The site on this NUDIX domain-containing protein from Halobacteria posed a problem of mixed chemistry. Aspartates and glutamates crowded its surface, interspersed with a few basic residues, aromatic side chains and a glycine-rich stretch. Any partner had to cover these groups while compensating for the water they gave up. The candidate was a helical minibinder of 94 residues.

Target sequence: MTIEERTREEVDRRLARLKEEFGQFPVVEETAENDPEFFESGVEMVEEGWIGDAGAFVTDDDDRALLIRHESEPEKWGTPGGGHEPGERMAETARREVREETGVDVELTGVFRARRKTAVHADDPDRRFQMLTVWFDGDTREAEIDVGDDEIAEARWFAEPPDRVHDFLEARIVTWAERR

Starting binder sequence: MDEVRRLIDAVERRIERARRRRRKDPWRLRMLEAALRVLRRLEAEGDDDEELRLKLWFIFKGLAIAFYDGFRLPGPELRTVDDVIRFLDFRDRR

Modelled complex:
């Protein structure tokens, strides 16, 4: 099997498992060309068992949303999350990343969005591989934040929407704010 | 040419920071190392301004993909050397 076929099957399998556990959710499709050097580095990661990333939109008992901002781009708020590690299910990735970035233990309750991304070699369009991003919903009873990651500028509980969020989060912030 | 050297220095500093972190990010580290290899090749080639600009655009695109995908940074357009350096070379505020 080609790397494209292997990664497509892996993404399909993971999506099917998530749908069985959490129900239906939107899956967006995205294709992007990668410079050959970056493409080959991605192939190496996939060969080692990497398949993408995951994180969560987390609320507490007061329906506040847990958001973070990165030191490299401090103007926009996003959800905690990060890269998959070989051997993990996507839910395990999300829980680990939320804890690592914010100190919060999350109980996952659903998926609000997933993305299948196809990376394409810029000089050879027949060379491709797929990646999966999963955005979970979750909650926590323990609201104490403890940022242990030097790339996280801030983690904060929001009772109301912040001024700016990353594009992928815009719709989720609207639905959260409307139900309050 | 100064631009390529400035980028190399910024990428090297970001790699050094990534290697010292308790929390590793092997995806990001690999992409930074790939960028460094391409930049060093560009420095050695000594291309004219037009060719250099095109090759830098591919590097900016690759870094944007590596950092602005998923949860890391669906972030700013990286259009200039200064944009890339500002993104890579943030202050430690902890």
């Amino acid at each position: 099997m080609t790397i494209e076929e292997r990664t497509r099957e892996e993404v399909d399998r993971r999506l099917a498992r998530l749908k069985e556990e959490f129900g239906q959710f939107p899956v967006v499709e995205e294709t992007a060309e990668n410079d050959p050097e970056f493409f080959e580095s991605g192939v190496e990661m996939v060969e080692e068992g990497w398949i993408g990333d995951a994180g969560a939109f987390v609320t507490d008992d007061d329906d506040r949303a847990l958001l973070i901002r990165h030191e490299s781009e401090p103007e926009k708020w996003g959800t905690p999350g990060g890269g998959h590690e070989p051997g993990e299910r996507m839910a395990e990735t999300a829980r680990r990343e939320v804890r690592e970035e914010t100190g919060v233990d999350v109980e996952l309750t659903g998926v609000f969005r997933a993305r299948r991304k196809t990376a394409v070699h810029a000089d050879d369009p027949d060379r491709r591989f797929q990646m999966l991003t999963v955005w979970f919903d979750g909650d926590t009873r323990e609201a104490e934040i403890d940022v242990g990651d030097d790339e996280i500028a801030e983690a904060r509980w929001f009772a109301e929407p912040p001024d700016r969020v990353h594009d992928f989060l815009e719709a989720r912030i609207v639905t959260w704010a409307e139900r309050r | 040419m100064d631009e390529v050297r400035r980028l190399i220095d910024a990428v090297e500093r970001r790699i050094e920071r990534a290697r010292r972190r308790r929390r590793k990010d092997p995806w990001r580290l690999r992409m930074l190392e790939a960028a460094l290899r391409v930049l060093r090749r560009l420095e050695a080639e000594g291309d004219d301004d037009e060719e250099l600009r095109l090759k830098l655009w591919f590097i900016f695109k690759g870094l944007a993909i590596a950092f602005y995908d998923g949860f890391r940074l669906p972030g700013p357009e990286l259009r200039t050397v200064d944009d890339v350096i500002r993104f890579l070379d943030f202050r430690d505020r902890r």

All structures and outcomes here were computed, and experiments might tell a different story. Each design was made from, and compared with, the best one up to that point, called the parent.

## Design 1: F58L/I65Q/D69T

F58L/I65Q/D69T was strongly disfavored by the calculation, which found no reliable binding mode. In the parent, Phe58 and Ile65 of helix 3 only grazed the target, whereas the loop residue Asp69 formed a salt bridge with target Arg115. Threonine cannot supply that charge, but the loss could not be assigned to any one mutation.

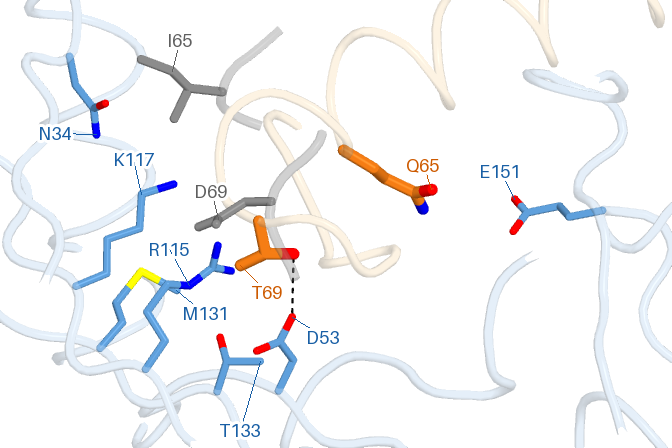
D69T and I65Q near target Asn34, Asp53, Arg115 and Lys117, with old side chains gray, new ones orange and target residues blue. Here and below, any dashes link polar atoms that lie close in one sampled model; a bond that most other predictions lack is treated as absent in the text.

## Design 2: A34D/F71K/F90M

With A34D/F71K/F90M, the modelled interface deteriorated sharply, and the binder's placement became uncertain. Binder Ala34 had rested against target Glu37 and Phe38, Phe71 against a pocket including target Pro80, Gly81 and Trp135, and Phe90 against target Glu71, Ser72 and Glu151. Putting charges at the packed positions 34 and 71 may have been costly, although the effects were not separated.

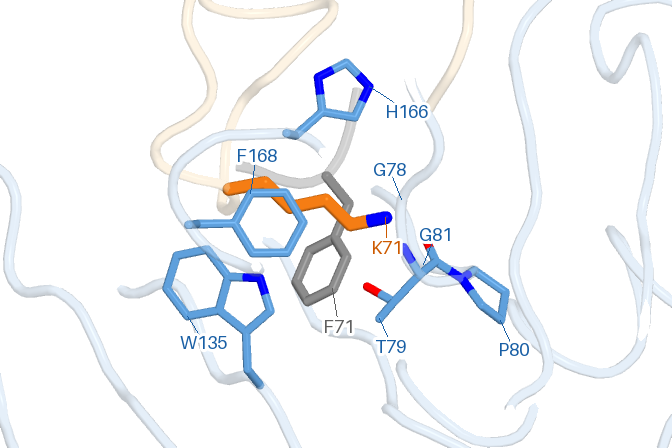
F71K, overlaid on the parent's pose, among target Thr79, Pro80, Gly81 and Trp135.

## Design 3: R23N/F58V/R94K

R23N/F58V/R94K was predicted to destabilize the complex severely, and no dependable structure emerged. The parent's Arg23 paired with target Glu97, Glu100 and Asp149, while its Phe58 made marginal contact and its Arg94 nothing lasting. Removal of the charge at position 23 was therefore the likeliest cause.

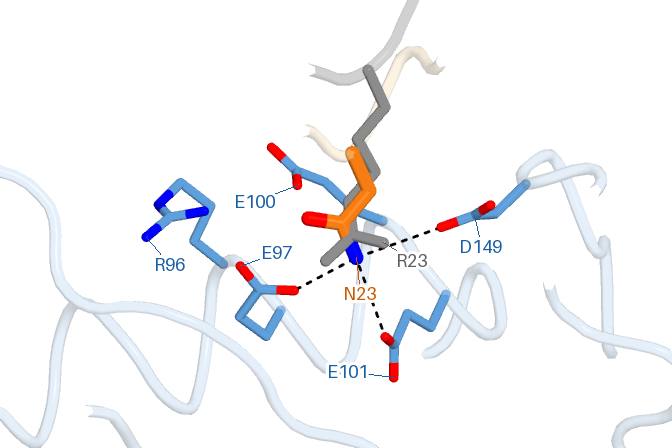
R23N beside target Arg96, Glu97, Glu100, Glu101 and Asp149.

## Design 4: A34E

The calculation heavily disfavored A34E and could not settle on a bound arrangement. The methyl group of binder Ala34, on helix 2, had fitted against target Glu37 and Phe38. A longer side chain probably lacked room there, and repulsion from Glu37 may have added to the penalty.

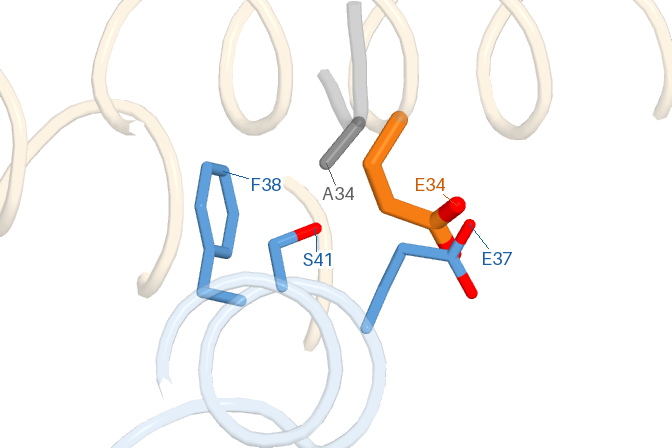
A34E, overlaid on the parent's pose, with target Glu37, Phe38 and Ser41.

## Design 5: R23Y

R23Y caused a large deterioration of the modelled interface, leaving the new contacts undefined. Tyrosine offers bulk and a hydroxyl group, but no positive charge. It presumably could not replace the salt bridges that had linked this binder loop to target Glu97, Glu100 and Asp149.

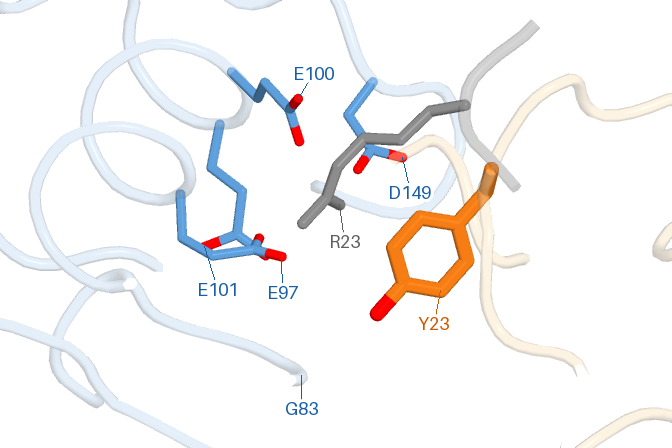
R23Y, overlaid on the parent's pose, near target Glu97, Glu100 and Asp149.

## Design 6: G75R

G75R was predicted to be strongly destabilizing, with no convincing complex formed. Binder Gly75 had no persistent contact with the target, so contacts did not explain the result. Glycine permits backbone angles that other residues resist, and its loop may have needed that freedom.

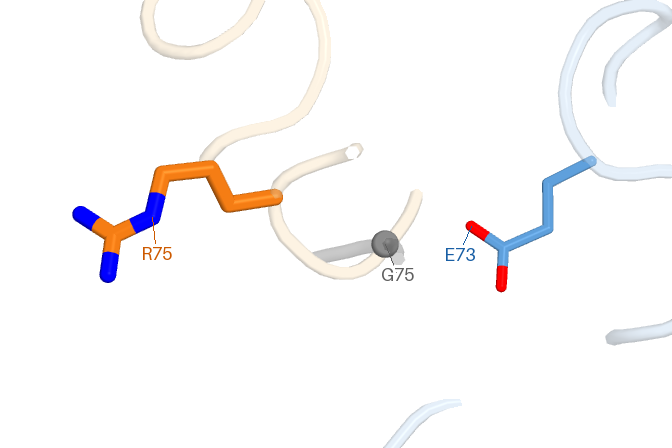
G75R with target Glu73.

## Design 7: R23N

On its own, R23N was strongly disfavored by the calculation and again left the binder without a well-defined position. This mutation was thus sufficient to produce a loss like that in design 3. Short, neutral asparagine fared as poorly as large, neutral tyrosine, suggesting that the target's acidic cluster around Glu97 called for a cation.

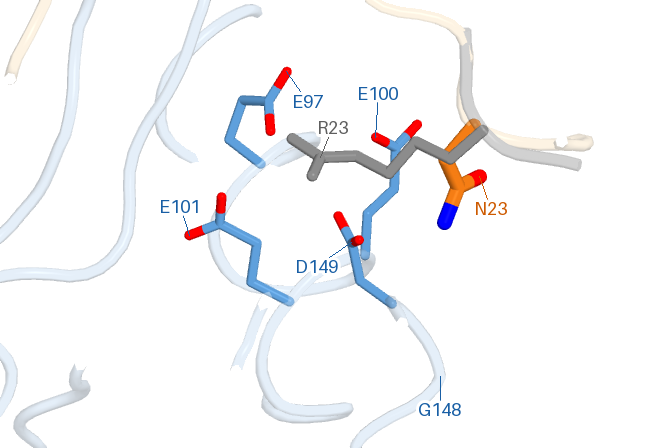
R23N among target Glu97, Glu100, Glu101, Gly148 and Asp149.

## Design 8: M31W

The modelled interface deteriorated greatly with M31W, and no trustworthy geometry remained. Binder Met31, on helix 2, had lain against target Phe38 and Ser41. Methionine can bend to follow a helical surface, whereas the rigid indole was probably too bulky. The starting design remained the parent.

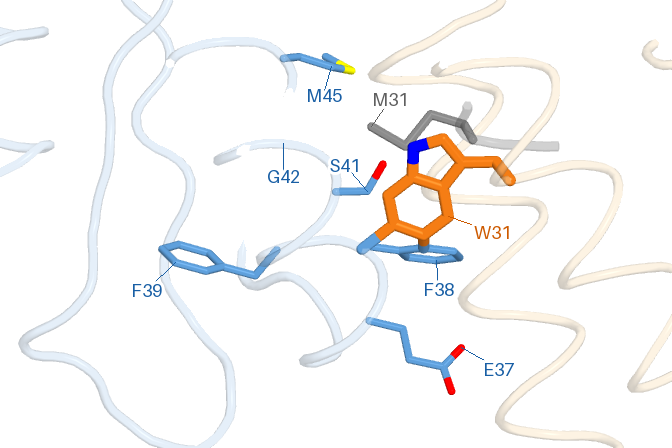
M31W beside target Phe38, Ser41, Gly42 and Met45.

## Design 9: Y68E

Y68E was predicted to stabilize the complex and was carried forward. Binder Tyr68 had only brushed target Glu73, but glutamate at this loop position formed a salt bridge with target Arg115. That pairing apparently outweighed its proximity to the like charge of target Glu30. Elsewhere, binder Lys61 gained a hydrogen bond to the backbone of target Glu33, and binder Arg23 no longer lay close to target Arg96.

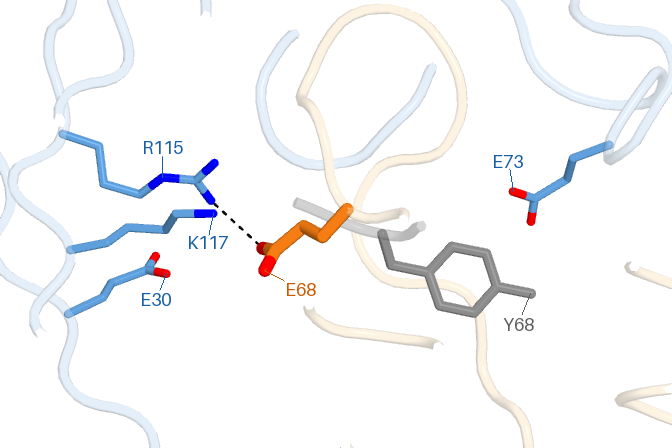
Y68E with target Glu30, Glu73, Arg115 and Lys117.

## Design 10: F58L

F58L left the predicted stability essentially unchanged and was not retained. In the new parent, Phe58 leaned on target Asp35 and Ala122, while leucine only just reached Asp35. The ring's packing therefore seemed to contribute little. This cast suspicion on the other mutations of design 1, although the parent had changed since then.

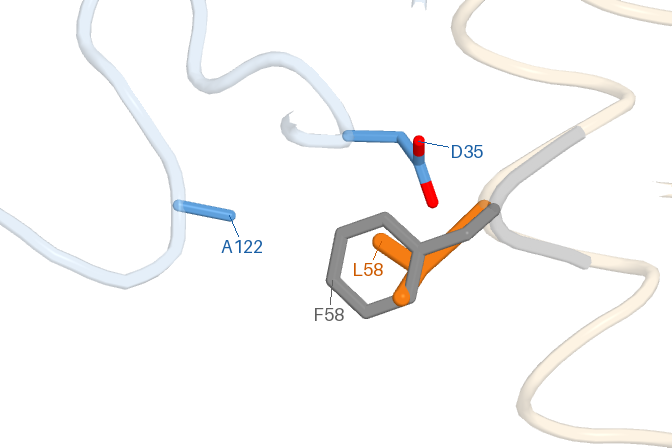
F58L near target Asp35 and Ala122.

## Design 11: R37Y

R37Y was heavily disfavored, and the calculation no longer placed the binder reliably. Arg37 of binder helix 2 had lain along target Glu37, forming a salt bridge with it and a hydrogen bond to target Ser41. A neutral, rigid phenol probably could not reproduce this combination of reach and charge.

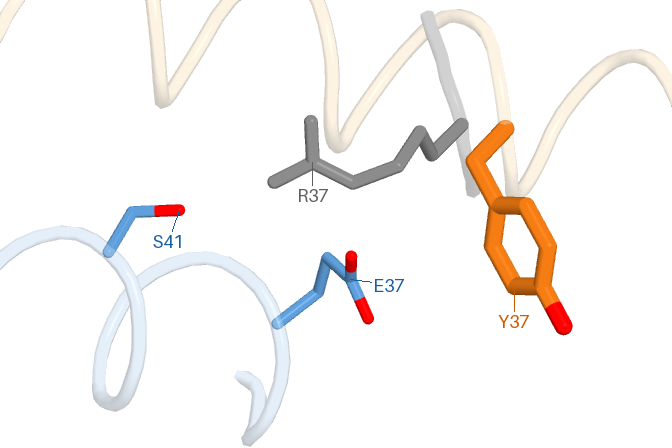
R37Y, overlaid on the parent's pose, with target Glu37 and Ser41.

## Design 12: F71S

With F71S, the modelled interface improved greatly, and this design became the parent. Binder Phe71 had occupied a pocket lined by target Ala54, Gly55, Thr79, Pro80, Gly81, Thr133 and Trp135. Serine kept contact with Gly81 and added a hydrogen bond to target His70.

Most of the ring's packing was lost, so the extent of contact at this position was a poor guide. The smaller, polar residue may have let the surrounding binder loop settle more favorably against the target.

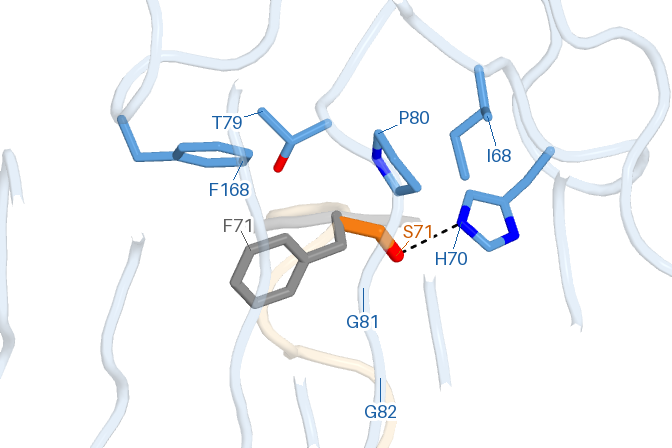
F71S among target Ile68, His70, Thr79, Pro80 and Gly81.

## Design 13: R23K/M31Q/I65E

The calculation favored R23K/M31Q/I65E, and all three mutations passed into the parent. Binder Lys23 kept salt bridges with target Glu97, Glu101 and Asp149. It gave up target Glu100 but avoided target Arg96, which the parent's arginine had again approached. Binder Gln31 preserved the packing against target Phe38 and added hydrogen bonds to that residue's backbone and to Ser41. Binder Glu65 replaced a glancing contact with a hydrogen bond to target Asn34 and a salt bridge to target Lys117.

Nearby, binder Arg30 exchanged its packing on target Ser41 for a backbone hydrogen bond. Binder Arg37 lost its hydrogen bond to that serine, and binder Leu63 lost contact with target Phe38. Better polar matching plausibly explained the net gain, but no single mutation could be credited.

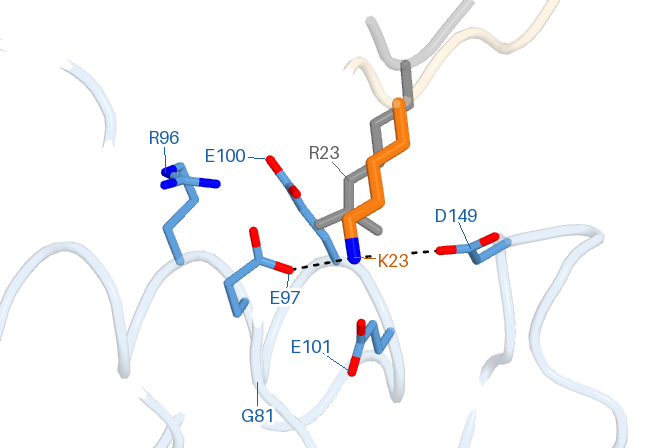
R23K with target Arg96, Glu97, Glu100, Glu101 and Asp149.

## Design 14: A34K/R72Q/L73V

A34K/R72Q/L73V was predicted to destabilize the complex greatly and yielded no credible binding mode. In the parent, Arg72 lay against target His70 and His166, hydrogen-bonded to Ser72 and paired with Glu73. Binder Leu73 nestled against target Arg115, Trp135 and Phe168, with main-chain hydrogen bonds to Asp167 and Phe168.

Glutamine removed a charge, and the shorter, branched valine may have disturbed the loop's fit. Lysine at binder position 34 might have complemented target Glu37, but perhaps lacked room, as inferred for glutamate. Any of these could have been responsible.

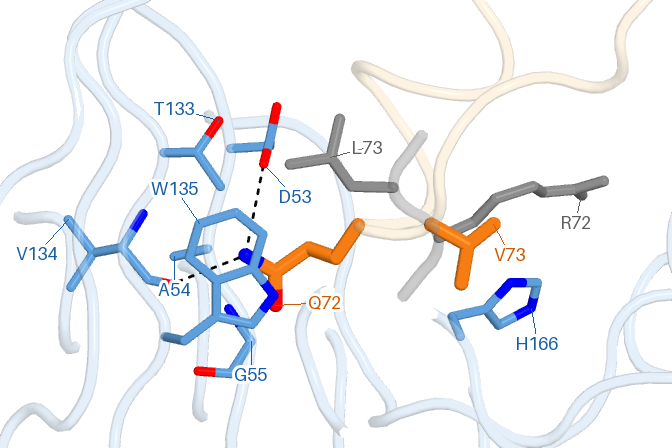
R72Q and L73V with target Asp53, Thr133, Trp135 and His166.

## Design 15: P26S/Q31Y/D69Q

Under P26S/Q31Y/D69Q, the modelled interface deteriorated severely and its geometry became unreliable. Binder Pro26 had touched target Met45, binder Gln31 had hydrogen-bonded to target Phe38 and Ser41, and binder Asp69 now sat against target Asp53 and Gly82. Tyrosine at position 31 recalled the bulky tryptophan of design 8, but the other mutations could also have contributed. The parent was kept.

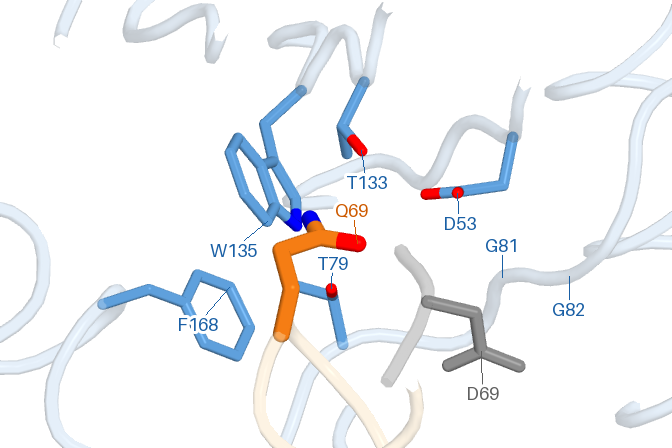
D69Q, overlaid on the parent's pose, near target Asp53, Thr79, Gly82 and Trp135.

## The resulting binder

Design 13 was the best overall, and the calculation favored it by a wide margin over the start. It carried R23K/M31Q/I65E/Y68E/F71S.

Final binder sequence: MDEVRRLIDAVERRIERARRRRKKDPWRLRQLEAALRVLRRLEAEGDDDEELRLKLWFIFKGLAEAFEDGSRLPGPELRTVDDVIRFLDFRDRR

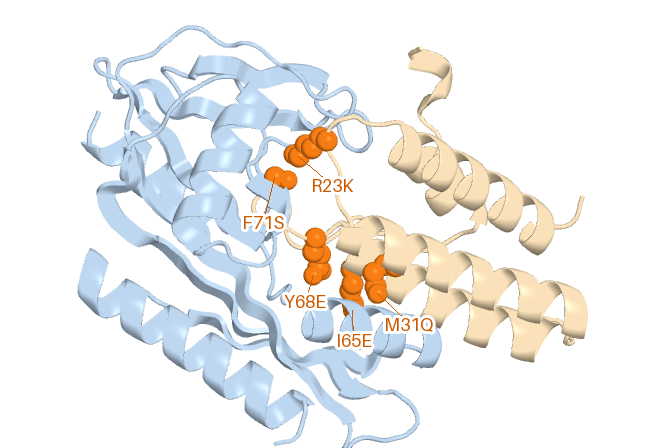
The whole final complex, with the target pale blue, the binder pale orange and side chains that differ from the start as orange spheres.

The predictions favored a binder that matched the target's charges patch by patch. Lysine or arginine suited binder position 23, facing the cluster around target Glu97, and arginine suited position 37, facing target Glu37. The neutral replacements tried at either position were strongly disfavored. Binder Arg14, Arg17, Arg21, Arg28 and Arg30 also paired with target carboxylates, though none was mutated. Opposite target Arg115 and Lys117, the preference reversed, with glutamate favored at binder position 68 and, as part of a combination, at 65.

Along the target helix bearing Phe38 and Ser41, the predictions favored alanine at binder position 34 and flexible methionine or glutamine at 31, with binder Trp27 packed nearby. In the loop after helix 3, they preferred a small, polar serine to phenylalanine at 71. Its neighbors Gly70, Arg72 and Leu73 supplied hydrogen bonds, charge pairing and packing whose individual worth remained untested. Position 58 accepted either phenylalanine or leucine. The changes to avoid, on this computed evidence, were loss of the cation at 23 or 37, a large aromatic ring at 31, a longer charged side chain at 34, and arginine in place of Gly75.